# Tuning a nanobody against an AraC family regulator

The target is a transcriptional regulator of the AraC family from an unclassified Clostridium, and the sequence used here may be just one domain of it.

Target sequence: MFLLNQGDNIVYKACEDVLKHIDEDITLTSIANKLNISKNYLCSIFKQQTGENFLEYATRAKMERAKILLKKYDYKVY

Starting nanobody: EVQLLESGGGLVQPGGSLRLSCAASGRNIIFLDMAWFRQAPGKERELVSEIILISMINYADSVKGRFTISRDNSKNTLYLQMNSLKPEDTAVYYCNAKRHAGGGVYDYWGQGTLVTVSS

This is the structural model for those sequences.
């Protein structure tokens, strides 16, 4: 059994928020405010747990969503 | 380092069901991109299903509606529920984990579990 520490829970919630609001302007500041923690703390633990900084993670989330849409319509691309 | 151990493969009749498990150790799978791949004899390894970016789930078209990927974070285990199995689902199924770090990707694979769908 793996136990989530406080940092793991914070990063998990931040990542969920990114996916829930992928079509919106999401900032590290807005997420840190929702979680009642400093921006600098969130920045460091986010990279520690995910291996990516917030911008890299959010960009990859948008790219993966775009891949899904392209696969749905890829036979129409010339 | 991440270690992956698959189980749950076996012989099943067409229309049957199996549940594959992938027990992970070394890292919390919540923060890894987790996937099931399969390789049938004479074919290339192909993606079956994945959970990436914590909760983004994708399926290959050939298994949509029949297979369900899930994970149990408290057990650090990835699952693949396979229903309505067909002979063309016969393959070795592999658990895969990807960790994104330092501008690169670390890839981890299990040894695979054999699924045979035959009457």
């Amino acid at each position: 059994m793996f136990l989530l520490n406080q940092g793991d829970n914070i990063v998990y919630k931040a990542c969920e928020d990114v996916l829930k609001h992928i079509d919106e302007d999401i900032t590290l500041t807005s997420i840190a405010n929702k979680l009642n923690i400093s921006k600098n703390y969130l920045c460091s633990i986010f990279k520690q747990q995910t291996g990516e900084n917030f911008l890299e993670y959010a960009t990859r989330a948008k790219m993966e969503r775009a891949k899904i849409l392209l696969k749905k319509y890829d036979y129409k691309v010339y | 380092e991440v270690q992956l151990l698959e189980s749950g493969g076996g012989l099943v009749q067409p229309g049957g069901s199996l549940r594959l498990s992938c027990a992970a150790s070394g890292r919390n799978i919540i923060f890894l991109d987790m996937a099931w791949f399969r390789q049938a004899p004479g074919k290339e390894r192909e993606l079956v299903s994945e959970i990436i970016l914590i909760s983004m789930i994708n399926y290959a078209d050939s298994v949509k509606g029949r297979f369900t990927i899930s994970r149990d974070n408290s057990k650090n285990t990835l699952y693949l529920q396979m229903n309505s199995l067909k002979p063309e689902d016969t393959a070795v199924y592999y658990c895969n984990a990807k960790r994104h770090a330092g501008g690169g990707v670390y890839d981890y694979w299990g040894q695979g579990t054999l699924v045979t769908v035959s009457s």

The binding site is mostly helical. One stretch of the target runs from Val11 to Leu19, and another from Gln49 to Ile68, taking in a loop at Gly51 and Glu52. Both chains are numbered sequentially, without an antibody numbering scheme.

Each variant mutates the nanobody and is compared with the parent, the best design so far. All structures and changes in binding come from computation, not experiment.

## Leu53 to Tyr

Leu53, in CDR2, rests against the target's Leu19, Tyr57, Arg60, Ala61 and Glu64, and its backbone hydrogen bonds to Tyr57. In the prediction, mutating it to Tyr seems to hurt binding badly.

The variant has no reliable binding pose. A rigid ring with a polar tip probably fits poorly among so many neighbours. Leu stays.

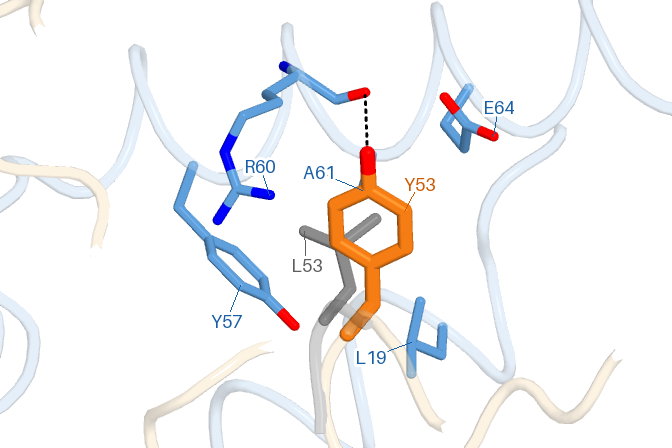
Leu53 to Tyr beside Leu19, Tyr57, Arg60, Ala61 and Glu64, with the old side chain gray, the new one orange and target residues blue. These views use one predicted model apiece and draw its polar contacts as dashes; the discussion ignores those that don't recur across predictions.

## Phe31 to Asn, Leu53 to Tyr and Ser55 to Trp

Tyr53 now comes with two more mutations. Phe31, in CDR1, lies against the target's Asp8, Val11 and Gln49, while Ser55, in CDR2, grazes its Leu19. Introduced into the parent, the three produce a large predicted loss in binding.

Again no trustworthy pose emerges. Tyr53 does similar damage alone, so we learn little about the other two, and none is kept.

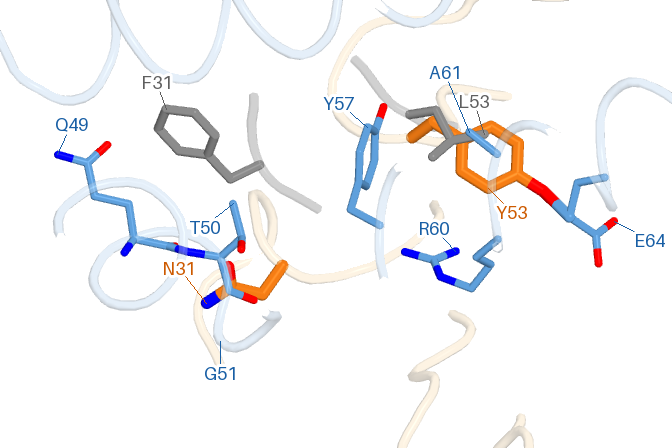
Leu53 to Tyr and Phe31 to Asn, with target residues including Gln49, Thr50, Tyr57 and Arg60.

## Gly102 to Ala

Gly102, in CDR3, only brushes the target's Gly51. What Ala does here, basically, is leave predicted binding as it was.

The new methyl group finds no lasting contact, which suggests a position on the fringe of the interface. The parent keeps Gly.

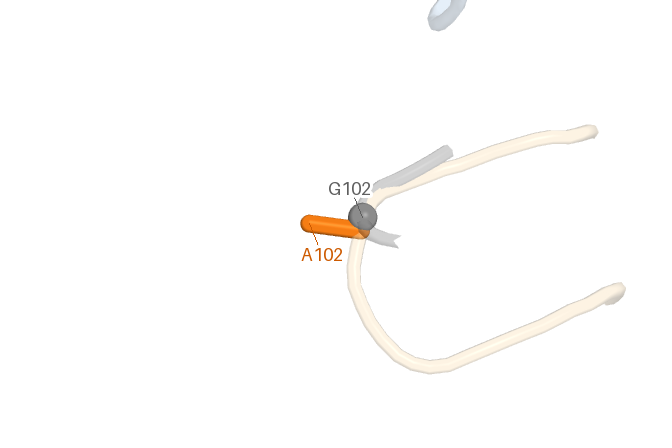
Gly102 to Ala, with no target residue near enough to draw.

## Phe31 to Ile, Leu53 to Glu and Ala101 to Phe

Phe31 and Leu53 each have several target neighbours, whereas Ala101, in CDR3, just skims the target's Gly51. Mutating them together to Ile, Glu and Phe seems to hurt modelled binding severely.

The complex cannot be placed with confidence, and the variant is dropped. Glu53 would put a negative charge in greasy surroundings near the target's Glu64, but any of the three could contribute.

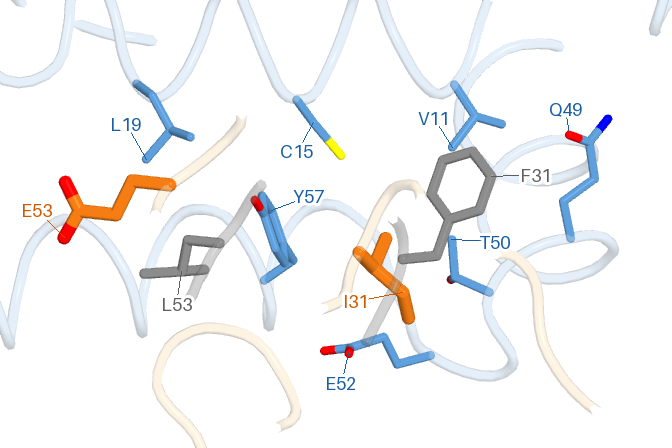
Phe31 to Ile and Leu53 to Glu, with target residues including Val11, Leu19, Gln49 and Tyr57.

## Gly102 to Asn

Gly102, with its faint touch on the target's Gly51, now becomes polar Asn. In the parent, this produces no net change in predicted binding.

Asn reaches Gly51 just as lightly. Like Ala, it appears to have little to work with, so Gly remains.

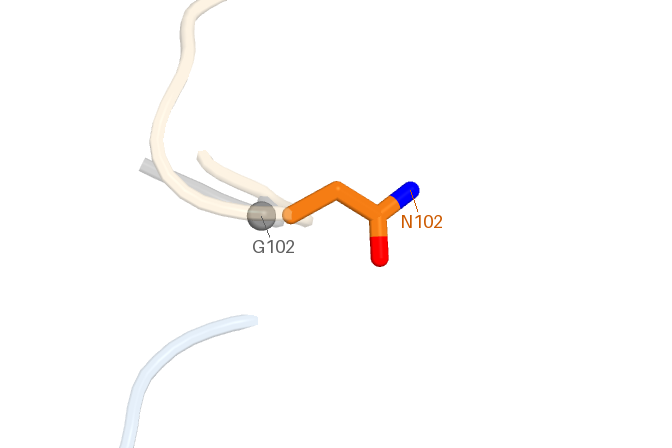
Gly102 to Asn, with no target residue within drawing range.

## Asn28 to Arg, Asp33 to Asn and Ile54 to Pro

In CDR1, Asn28 grazes the target's Leu4 and Asp8, and Asp33 forms a salt bridge with its Arg60. Ile54, in CDR2, sits on the target's Tyr12 and Cys15. Together, the mutations basically leave computed binding where it was.

Much changes underneath. Arg28 meets the target's Phe2 and forms a salt bridge with Asp8, while Asn33 gives up the bridge to Arg60. Pro54 adds the target's Glu16 and Leu19, plus a backbone hydrogen bond to Tyr12. The nanobody's Leu53 gains Cys15 but loses Arg60, Ala61 and Glu64. Gains and losses may cancel, and the parent stands.

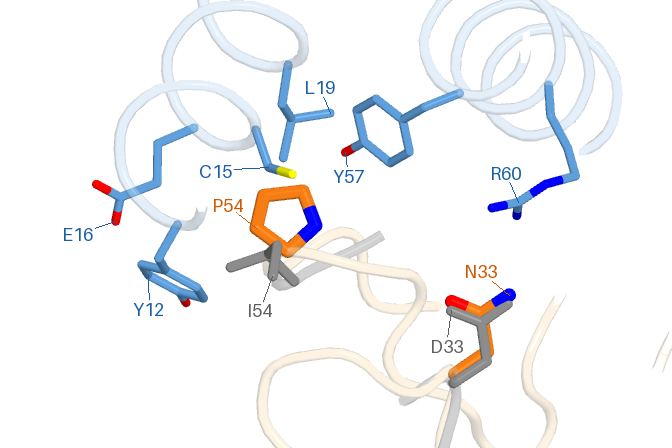
Ile54 to Pro and Asp33 to Asn near the target's Tyr12, Cys15, Glu16, Leu19, Tyr57 and Arg60.

## Leu53 to Gly

Gly removes the side chain that Leu53 sets between the target's Leu19, Tyr57 and their neighbours. According to the prediction, this seems to hurt binding.

The backbone hydrogen bond to Tyr57 survives, but the side-chain packing is gone, and the nanobody's Met56 now reaches the target's Ala61. The space apparently needs filling, so Leu is retained.

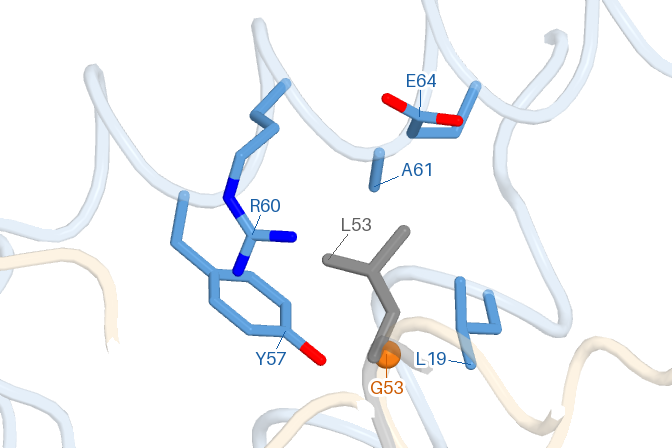
Leu53 to Gly among the target's Leu19, Tyr57, Arg60, Ala61 and Glu64.

## Ile54 to Met, Ser55 to Val and His100 to Tyr

Ile54 contacts the target's Tyr12 and Cys15, and Ser55 hardly reaches its Leu19. His100, in CDR3, leans on the target's Glu52 and Arg60. Introduced into the parent, these mutations produce a predicted gain in binding.

The pose shifts. Met54 lies against the target's Val11, Cys15 and Thr50, Val55 covers Tyr12, Cys15 and Leu19, and Tyr100 keeps the partners His had. The nanobody's Ala101 also settles onto Gly51. More hydrophobic contact along the Tyr12 helix is a plausible reason, though no single mutation can take the credit. This variant becomes the parent.

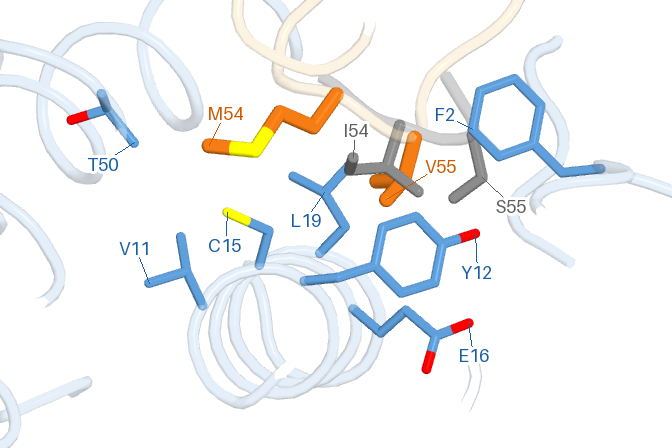
Ile54 to Met and Ser55 to Val, with target residues including Val11, Tyr12, Cys15, Leu19 and Thr50.

## Asp33 to Trp

Asp33 pairs its negative charge with the target's Arg60. What Trp does here is sharply reduce predicted binding.

No dependable pose remains. The earlier variant with Asn33 lost the salt bridge at no net cost, albeit alongside other mutations, so the bulk of Trp may matter more than the missing charge. Asp stays.

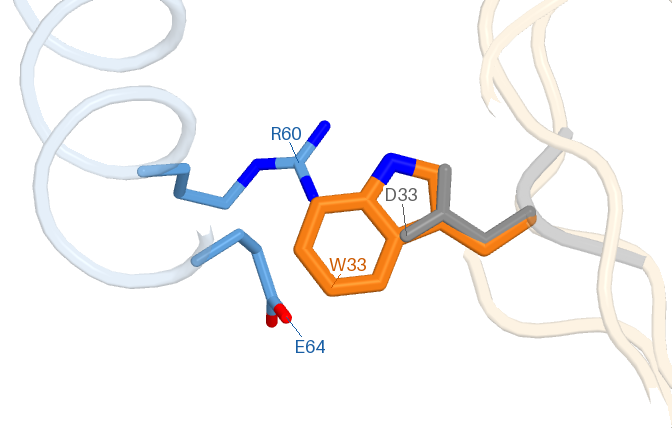
Asp33 to Trp near the target's Arg60 and Glu64, with the variant laid onto the parent's pose.

## Ile52 to His

Ile52, in CDR2, rests on the target's Glu64. Swapping it for His seems to hurt modelled binding.

His still touches Glu64, but contacts change elsewhere. The nanobody's Ile30 loses the target's Gln6 and Met54 loses Val11, while Arg71 gains a hydrogen bond to the target's Tyr12. A flat, polar ring may seat the loop less well than Ile, which is kept.

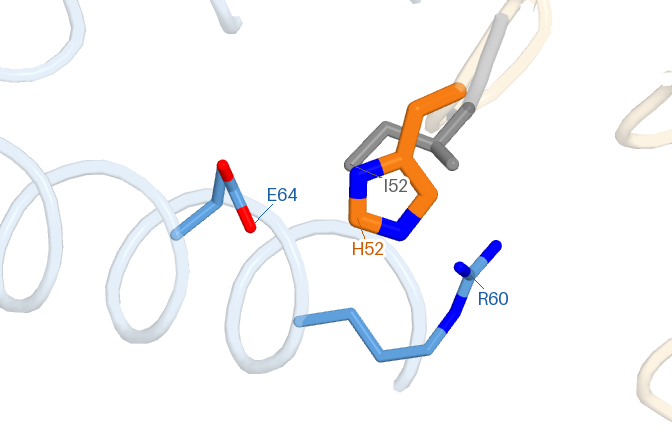
Ile52 to His beside the target's Arg60 and Glu64.

## Met34 to Ile, Met54 to Ile and Val55 to Ser

Met34, in CDR1, has no regular target contact. Met54 touches the target's Val11, Cys15 and Thr50, and Val55 its Tyr12, Cys15 and Leu19; both revert to their starting residues. Introduced into the parent, the set produces a loss in predicted binding.

Ile54 returns to Tyr12 and Cys15, and Ser55 merely skims the surface Val covered. Since Tyr100 is still present, this hints that the CDR2 pair contributed to the earlier gain. Ile34 could still act indirectly, though it makes no steady contact. The parent is unchanged.

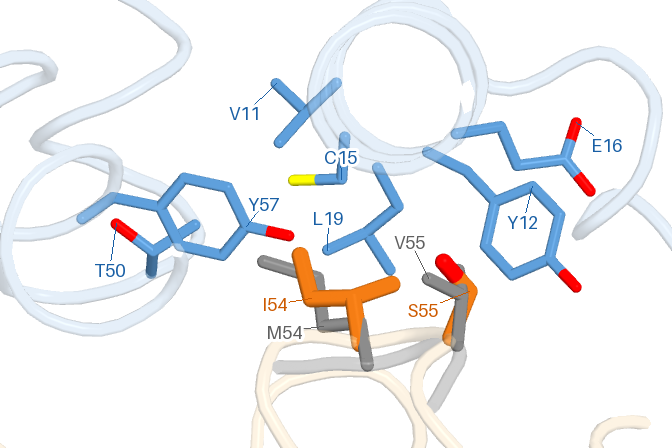
Met54 to Ile and Val55 to Ser, with target residues including Val11, Tyr12, Cys15, Leu19 and Thr50.

## Met54 to Thr

Thr shortens the side chain with which Met54 reaches the target's Val11, Cys15 and Thr50. What this does, basically, is boost predicted binding.

Thr54 sits on the target's Tyr12 and Cys15, as Ile did, and the nanobody's Ala101 eases off Gly51. The contacts do not explain the gain, though a compact side chain may fit more comfortably beside Val55. Thr54 joins the parent.

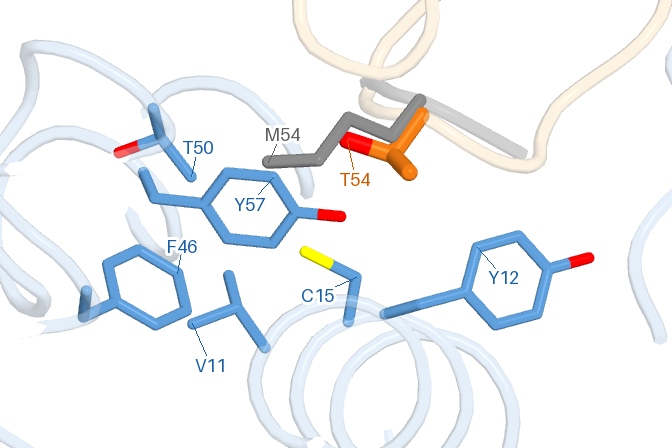
Met54 to Thr near the target's Val11, Tyr12, Cys15, Phe46, Thr50 and Tyr57.

## Leu53 to Ile

In this parent, Leu53 contacts the target's Tyr57, Arg60, Ala61 and Glu64. Replacing it with its isomer Ile seems, in the computation, to hurt binding.

Ile keeps those partners and the backbone hydrogen bond, but the pose moves. The nanobody's Val55 loses the target's Cys15, while Thr54 gains a hydrogen bond to Tyr57 and Asn58 meets Ile68. Ile branches closer to the backbone, so shape probably matters as well as size. Leu remains.

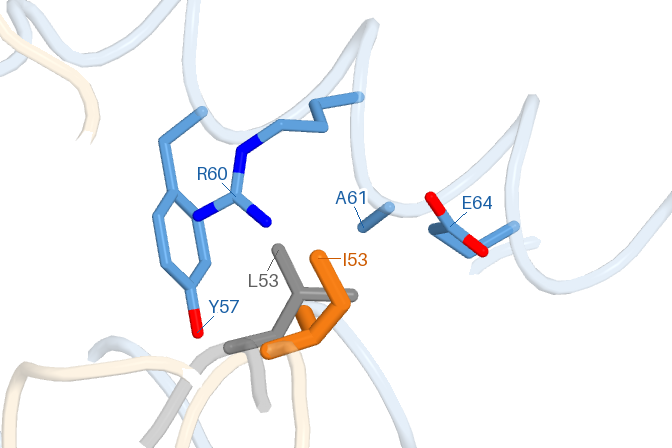
Leu53 to Ile against the target's Tyr57, Arg60, Ala61 and Glu64.

## Arg27 to Met, Ile30 to Tyr and Ile52 to Asn

In CDR1, Arg27 makes no consistent target contact, and Ile30 touches the target's Gln6 and Tyr12. Ile52 lies on its Glu64. Together, the mutations produce a steep loss in expected binding.

There is no credible pose to inspect. Polar Asn52 recalls the setback with His, and Tyr30 adds bulk, but their effects cannot be separated. All three are discarded.

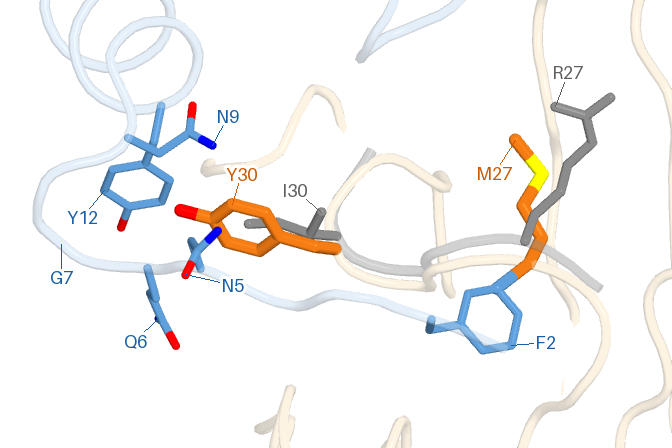
Ile30 to Tyr and Arg27 to Met, with target residues including Phe2, Gln6, Asn9 and Tyr12.

## Phe31 to Trp

Phe31 now nestles against the target's Val11, Gln49 and Thr50. What the larger ring of Trp does is strengthen predicted binding.

Trp31 holds all three contacts and adds the target's Tyr12. Its broader face likely covers more of the surface between the two helices. The mutation is carried forward.

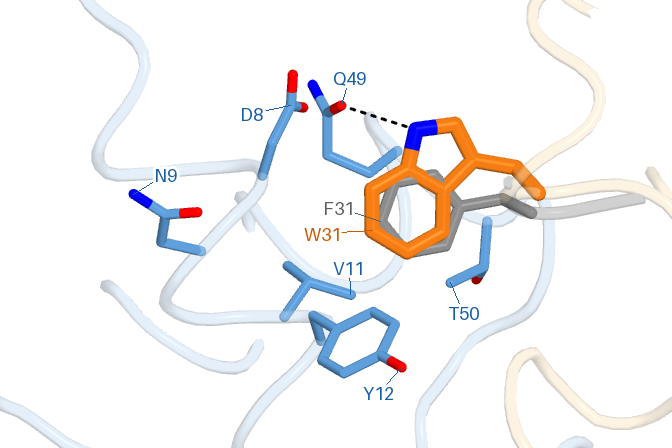
Phe31 to Trp among the target's Asp8, Asn9, Val11, Tyr12, Gln49 and Thr50.

## Tyr100 to Glu

Tyr100 lies against two oppositely charged target residues, Glu52 and Arg60. Putting Glu here seems to hurt computed binding.

Glu100 forms a salt bridge with Arg60 but also brings its charge close to Glu52. Repulsion and the loss of ring packing probably outweigh the new bridge, so Tyr stays.

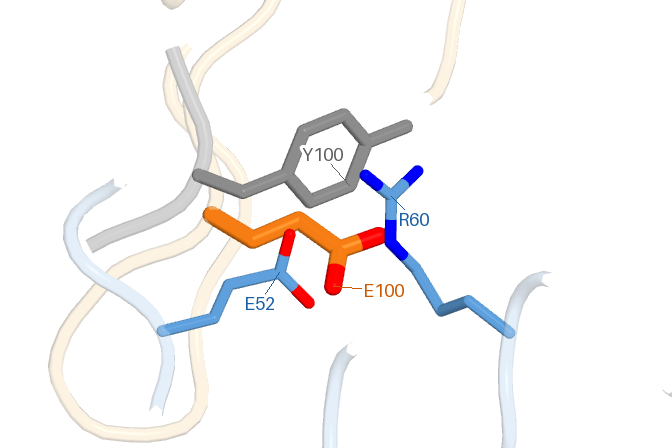
Tyr100 to Glu beside the target's Glu52 and Arg60.

## Leu53 to Phe

Phe offers a purely hydrophobic ring where Leu53 meets the target's Tyr57, Arg60, Ala61 and Glu64. Introduced into the parent, it produces a large predicted loss in binding.

Phe53 keeps those contacts and the backbone hydrogen bond, and even reaches the target's Leu19, while the nanobody's Val55 loses Cys15. The contacts alone hardly explain so large a drop. With Tyr also faring badly, the ring is probably too bulky, and Leu is kept.

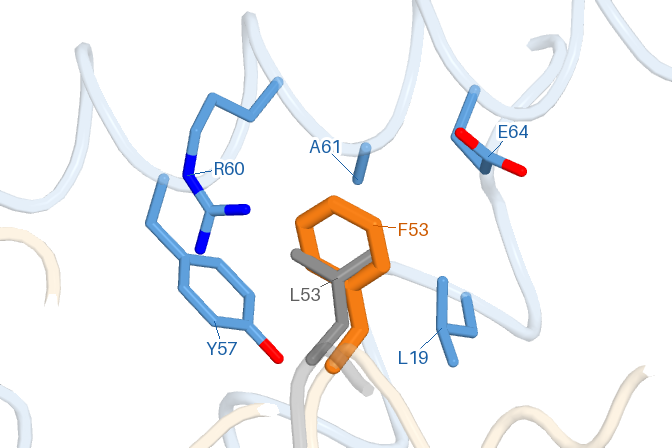
Leu53 to Phe among the target's Leu19, Tyr57, Arg60, Ala61 and Glu64.

## The resulting design

The best design differs from the start by Phe31 to Trp, Ile54 to Thr, Ser55 to Val and His100 to Tyr. It is predicted to bind far better, with a confidently modelled interface.

Final nanobody: EVQLLESGGGLVQPGGSLRLSCAASGRNIIWLDMAWFRQAPGKERELVSEIILTVMINYADSVKGRFTISRDNSKNTLYLQMNSLKPEDTAVYYCNAKRYAGGGVYDYWGQGTLVTVSS

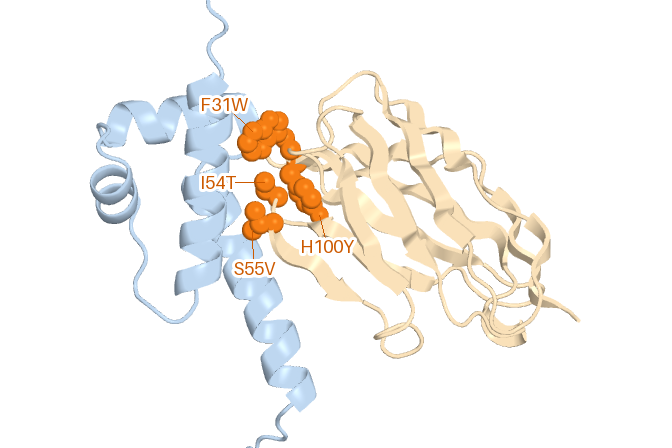
The whole final complex, with the target pale blue, the nanobody pale orange and side chains that differ from the start as orange spheres.

## What this target wants

The predictions favor a closely fitted, largely hydrophobic CDR2. Position 53 wants Leu against the target's Tyr57, Arg60, Ala61 and Glu64, since smaller, differently branched and aromatic replacements all fare worse. Position 52 prefers Ile to His beside the target's Glu64. Compact Thr54 suits the target's Tyr12 and Cys15, and Val55 appears to extend that cover to Leu19, though it is never tested alone.

In CDR1, the predictions favor a large aromatic at 31, with Trp spanning the target's Val11, Tyr12, Gln49 and Thr50. Asp33 supplies a salt bridge to the target's Arg60. In CDR3, neutral Tyr100 suits the target's mixed charges at Glu52 and Arg60, while position 102 is indifferent among Gly, Ala and Asn.

The things to avoid, by these predictions, are rings at 53, Trp's bulk at 33 and a negative charge at 100.